# Shaping a nanobody against a DUF4911 protein

The target was a DUF4911 domain-containing protein from Desulfobulbaceae, possibly one domain of it: MTNHALVEWYLCIRPEKISWLRFILEGYDGLALLSTVSAPTGLVRMQTLECRFMETMRLLEALAGDLSPYRREA

The starting design was a 122-residue nanobody: EVQLQASGGGFVQPGGSLRLSCAASGATSSNYDRGWFRQAPGKEREFVSAIMEGRLNIHYYADSVKGRFTISRDNSKNTVYLQMNSLRAEDTATYYCAWVRWEGPKVVADYWGQGTQVTVSS

A model of the two together, with the target as the first chain:
Amino acid sequence: MTNHALVEWYLCIRPEKISWLRFILEGYDGLALLSTVSAPTGLVRMQTLECRFMETMRLLEALAGDLSPYRREA
Amino acid sequence: EVQLQASGGGFVQPGGSLRLSCAASGATSSNYDRGWFRQAPGKEREFVSAIMEGRLNIHYYADSVKGRFTISRDNSKNTVYLQMNSLRAEDTATYYCAWVRWEGPKVVADYWGQGTQVTVSS
């Protein structure tokens, strides 16, 4: 069986939403760890267990309207 | 039909920099993202970096290039870039731009075009 390896990736979000996203992730029983790489640009690093990667991606997709630096959605 | 054009390879000294470009033409692959793979002579093709389509620019790197390479996308040109800094001899390879998908936590390349040669030598 696979071990509990971590997957690490990066994303860009509105800088003012970094603390909000961290709060949300903490509320999901530590679904993922978030580190700020560059606060002015909104670049953050995510780490999650391999087995929870798709769950985390689905959460991020659901939050994309609140997180995305682009505001083209009606 | 998916068509990818990788460019920007060349010769560079250790510690130097290159920027690779991956222009896509022909629309159709709504389920794919873009990524970079490389293959050194006598070795298997290995993953380098990928960037997802979407509003969050989710991206990631192989451990061997983390901190040295940066992937980015210019949506106005439908082009993905790989900025390669602090190049080392072990980065010498043919670099391929590919259409990639997730298979679990693993990135799999289903299509790629011609590669571009990167040679790092003193």

Numbering runs sequentially along each chain, without an antibody scheme. All structures and outcomes were computed, with effects judged by comparing predicted interfaces, and none was measured.

The binder's CDR2 loop lay along a target strand, with backbone hydrogen bonds from Leu56 to target Cys12 and from His59 to target Tyr10. Framework residues Tyr60 and Tyr61 rested on target Trp9 and Tyr10, and Lys66 formed a salt bridge with target Glu8. CDR3 reached target Phe53 and Glu50. Each mutant was built from and compared with the best design so far, called the reference.

1. R55L and I58F changed CDR2, where Arg55 had touched target Ser68 and Ile58 had rested on target Trp9, Leu11 and Met57. Computed binding went down sharply. No reliable pose emerged, so the new contacts were unknown. An aromatic ring may have fitted poorly in the isoleucine's space.

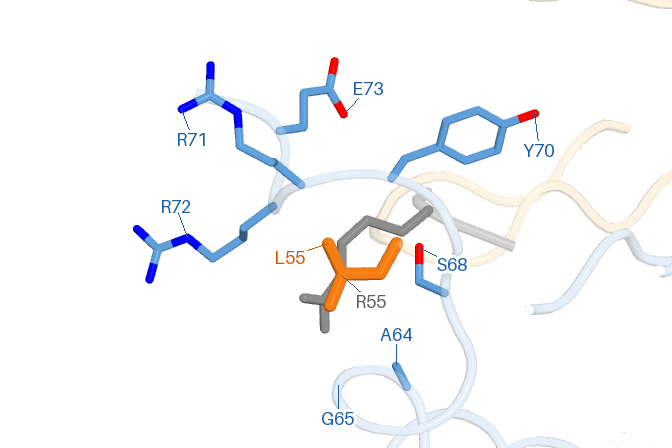
R55L near target Ala64, Ser68 and Tyr70, with the old side chain gray, the new one orange and target residues blue. Dashes in these pictures mark polar contacts in a single prediction; the text follows the consensus of the predictions, so the two can differ.

2. R55Y and L56Q replaced the arginine beside target Ser68 and a leucine nestled among target Leu11, Leu60, Ala64, Leu67 and Ser68. The predicted loss was large, and the mutant could not be placed with confidence. A polar amide probably suited that mostly oily patch badly.

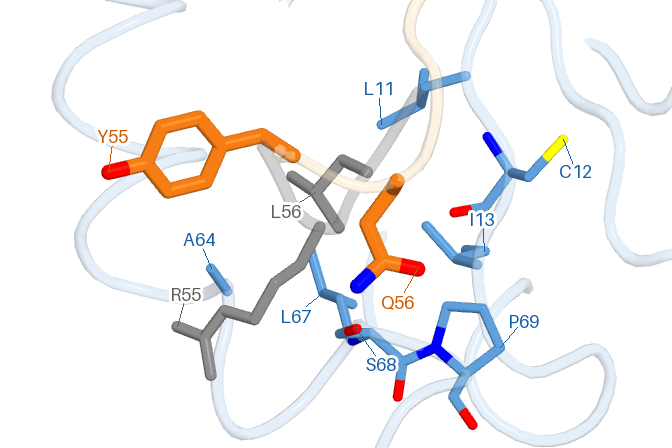
L56Q and R55Y overlaid on the reference pose, near target Leu11, Ala64 and Ser68.

3. L56T and I58L altered the two CDR2 residues that shared target Leu11. The modelled interaction got much weaker, leaving no dependable pose. Threonine is shorter and more polar than leucine, and may have left the patch underfilled.

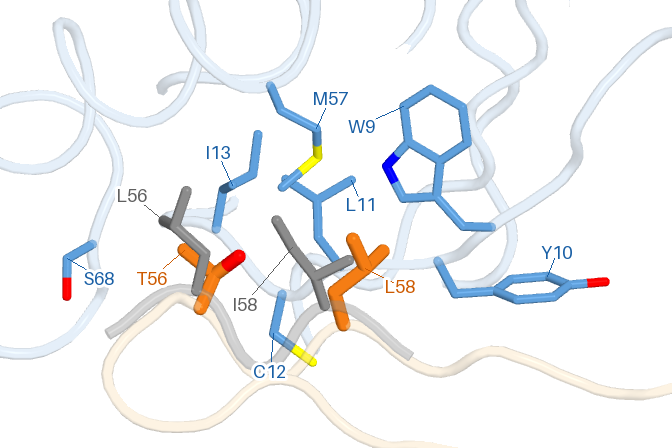
I58L and L56T overlaid on the reference pose, near target Trp9, Leu11 and Met57.

4. R55K and L56V, at the contacts with target Ser68 and the leucine patch, came with G104P in CDR3, where glycine had grazed target Phe53 and Met54. A large predicted loss followed, with the pose uncertain. Valine's shorter reach or proline's rigidity could have contributed.

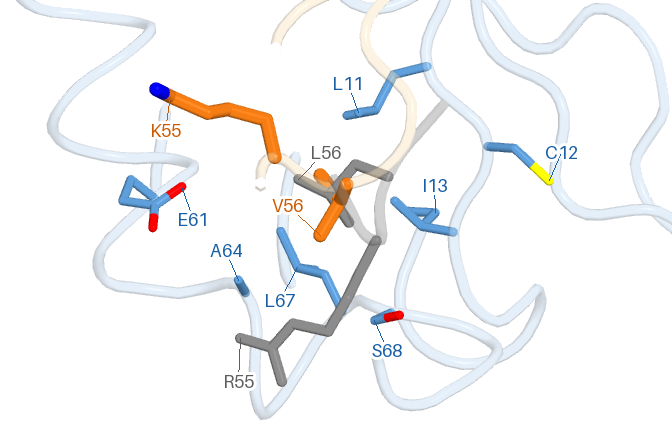
L56V and R55K near target Leu11, Ala64 and Leu67.

5. L56I swapped the leucine on target Leu11 and Leu60 for its isomer, while P105N removed a CDR3 proline lying against target Glu50. Computed binding fell steeply, and no convincing pose remained. Isoleucine is similarly oily but branches nearer the backbone, so shape may have mattered, though the proline change could also have been responsible.

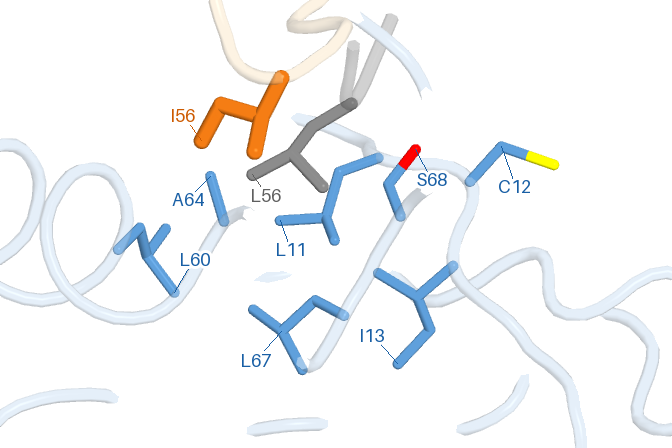
L56I near target Leu11, Leu60 and Leu67.

6. L56V, N57M and P105R changed the same leucine and proline, plus an asparagine that had only brushed target Tyr10, Leu11 and Cys12. The modelled interaction weakened greatly. With no trustworthy pose and three changes at once, methionine at 57 could not be judged separately.

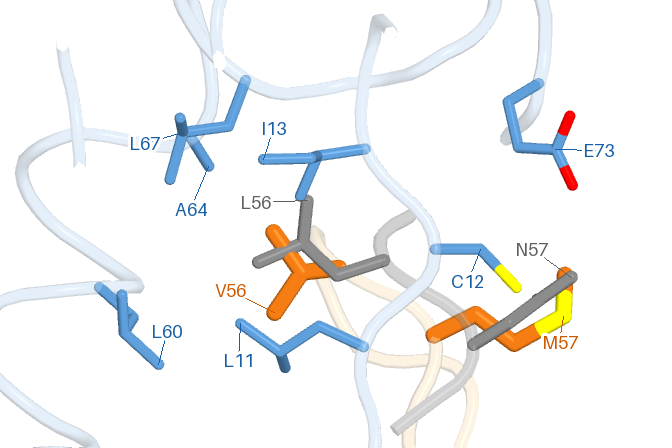
L56V and N57M near target Leu11, Cys12 and Leu60.

7. R55D reversed the charge beside target Ser68, L56G removed the side chain on the leucine patch, and G104S added a hydroxyl near target Phe53. The result was a large predicted loss and an unresolved pose. Glycine at 56 would have left the patch uncovered.

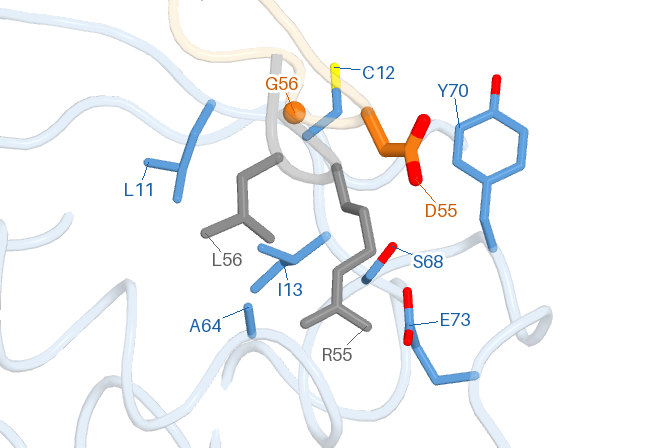
L56G and R55D overlaid on the reference pose, near target Leu11, Ala64 and Ser68.

8. R55G and L56G removed both side chains that had met target Ser68 and the neighbouring leucines. Computed binding dropped heavily, again without a credible pose. Adjacent glycines probably loosened the loop as well as giving up packing.

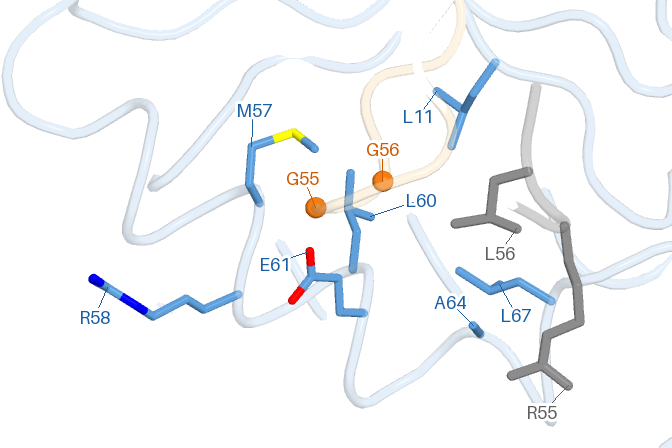
L56G and R55G overlaid on the reference pose, near target Leu11, Leu60 and Ala64.

9. R55K, I58F and G104T changed the residues by target Ser68, Trp9 and Phe53, respectively. The modelled interaction became far weaker, and its geometry was unclear. Both mutants carrying Phe58 had now lost ground, consistent with crowding, although both also lacked Arg55.

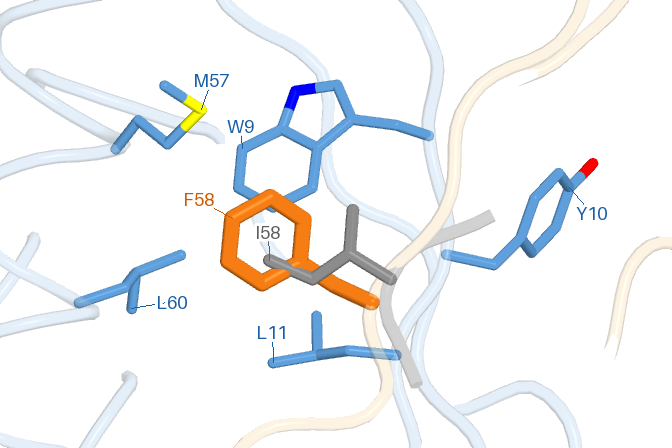
I58F near target Trp9, Leu11 and Met57.

10. H59V replaced the histidine lying on target Tyr10, and W102V replaced the CDR3 tryptophan on target Phe53. The predicted loss was large, with no reliable placement. Valine could still make backbone hydrogen bonds, so the loss of broad ring surfaces seemed a likelier cause.

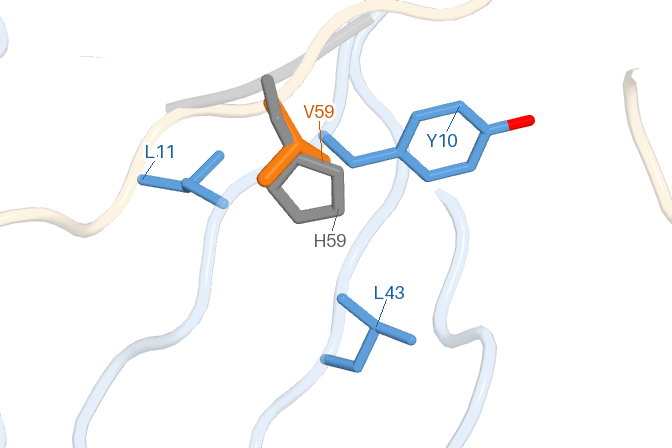
H59V near target Tyr10, Leu11 and Leu43.

11. M52L and I58V altered two CDR2 residues touching target Met57, and R55Y altered the one touching target Ser68. Computed binding went down markedly. The pose was too uncertain to explain why, though valine may have filled less of the space beside target Trp9.

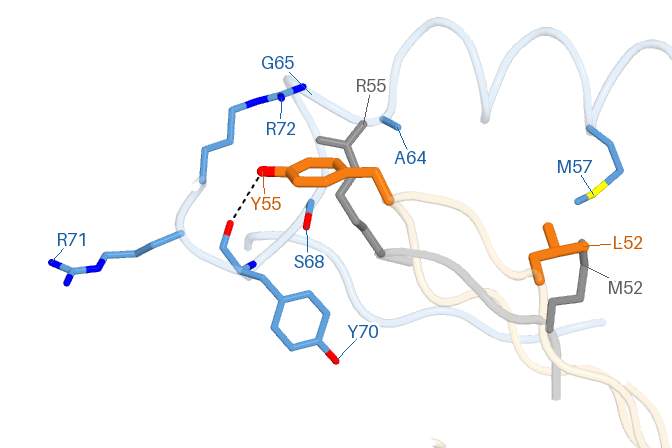
R55Y and M52L near target Met57, Ala64 and Ser68.

12. N57V and G104F put hydrophobic side chains where asparagine had skimmed target Tyr10 to Cys12 and glycine had skimmed target Phe53 and Met54. The predicted gain was large, and this mutant became the reference. Val57 packed against target Cys12 and Pro69 and took over from Leu56 the backbone hydrogen bond to Cys12. Phe104 met target Val7, Glu50 and Phe53, while Trp102 gained target Trp9. Binder Met52 lost target Met57, and Arg55 stopped packing on target Ser68. Valine's liking for strands and the ring's added surface plausibly helped, but their shares could not be separated.

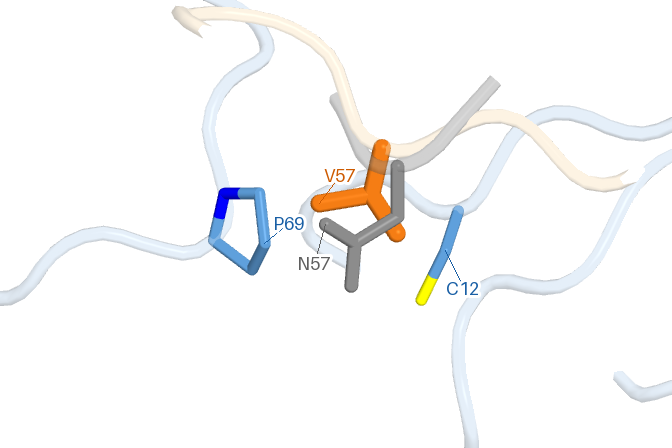
N57V near target Cys12 and Pro69.

13. L56P and F104Q replaced the leucine now on target Leu11, Leu60, Glu61 and Ala64, and the ring on target Val7, Glu50 and Phe53. The modelled interaction got far weaker, and no firm pose was found. Proline may have distorted the loop beside the paired strand, while glutamine offered less hydrophobic surface.

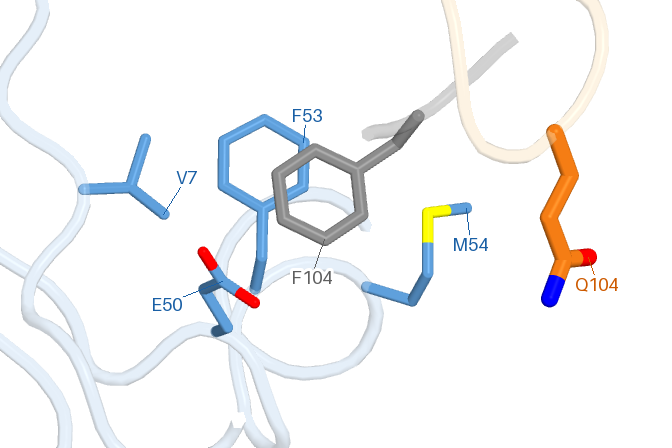
F104Q overlaid on the reference pose, near target Val7, Glu50 and Phe53.

14. R55K and F104M changed the arginine now against target Ala64 and the ring on target Val7, Glu50 and Phe53. Computed binding declined sharply. Lys55 still touched Ala64, but Met104 traded all three partners for target Met54, and Trp102 lost target Trp9. This suggested that a flexible chain could not stand in for the ring, though the lysine's effect was not isolated.

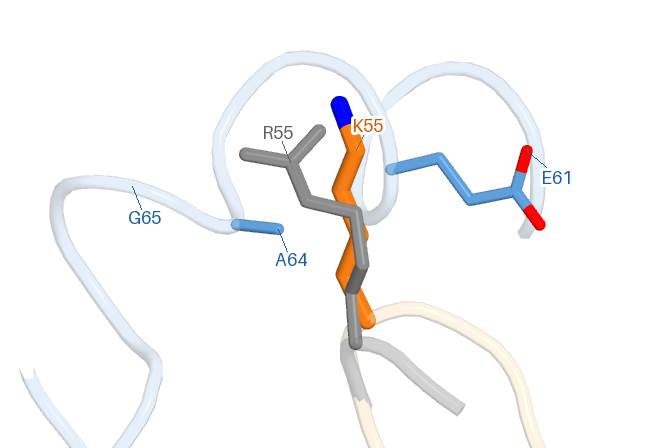
R55K near target Glu61, Ala64 and Gly65.

15. M52F, V57I and H59F changed a methionine without lasting target contact, the valine on target Cys12 and Pro69, and the histidine backbone-bonded to target Tyr10. The modelled interaction got stronger, making this mutant the reference. Both backbone bonds persisted. Ile57 additionally reached target Tyr70, Phe59 packed on target Tyr10 and Leu43, and Leu56 regained target Leu67. Phe52 made no lasting contact, so fuller hydrophobic coverage along the strand was the likelier explanation.

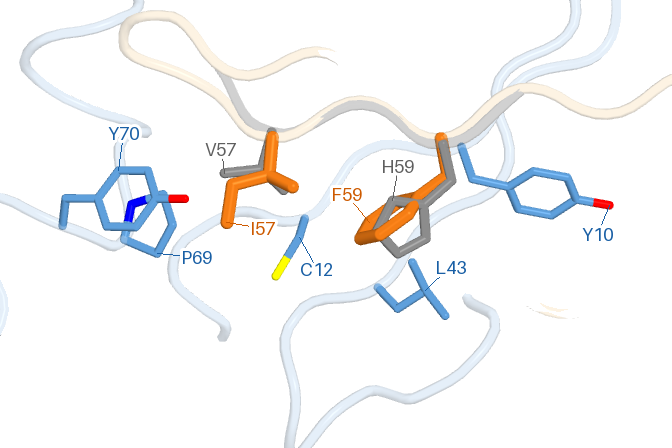
V57I and H59F near target Tyr10, Cys12, Leu43, Pro69 and Tyr70.

16. N31I and R34I changed two CDR1 residues that had no persistent contact with the target. Computed binding stayed about level, and the reference was kept. Neither isoleucine engaged the target, which probably explained the lack of effect.

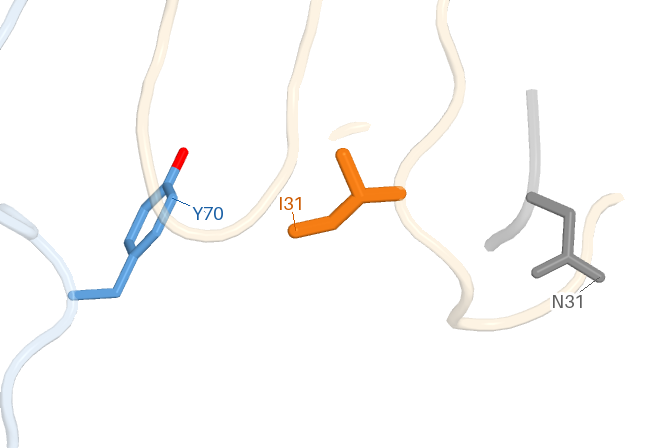
N31I near target Tyr70, with the old binder overlaid on the new pose.

The best design overall was mutant 15, which carried M52F, N57I, H59F and G104F. Its interface was confidently modelled, and its predicted binding was far stronger than at the start.

Its sequence was: EVQLQASGGGFVQPGGSLRLSCAASGATSSNYDRGWFRQAPGKEREFVSAIFEGRLIIFYYADSVKGRFTISRDNSKNTVYLQMNSLRAEDTATYYCAWVRWEFPKVVADYWGQGTQVTVSS

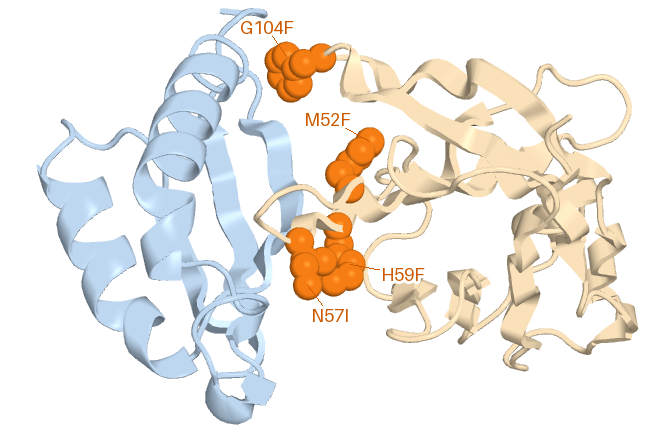
The final complex, with the target pale blue, the binder pale orange and side chains that differ from the start as orange spheres.

The predictions favored a CDR2 paired with the target's strand and lined with hydrophobic side chains. That meant a beta-branched residue at binder position 57, against target Cys12 and Pro69, and an aromatic ring at 59, over target Tyr10 and Leu43. Leu56 covered the patch of target Leu11, Leu60, Ala64 and Leu67, while Ile58 bridged target Trp9 and Met57. Arg55 touched target Ala64 and hydrogen-bonded to Ser68, and framework Tyr60, Tyr61 and Lys66 continued along the strand. In CDR3, the predictions favored the large rings of Trp102 and Phe104 around target Phe53.

They argued against replacing Arg55, Leu56 or Ile58, even conservatively, and against giving up either CDR3 ring. Because changes always came in groups, these were patterns rather than proof for any single position. The computed gains came from extending weak contacts while leaving that core in place.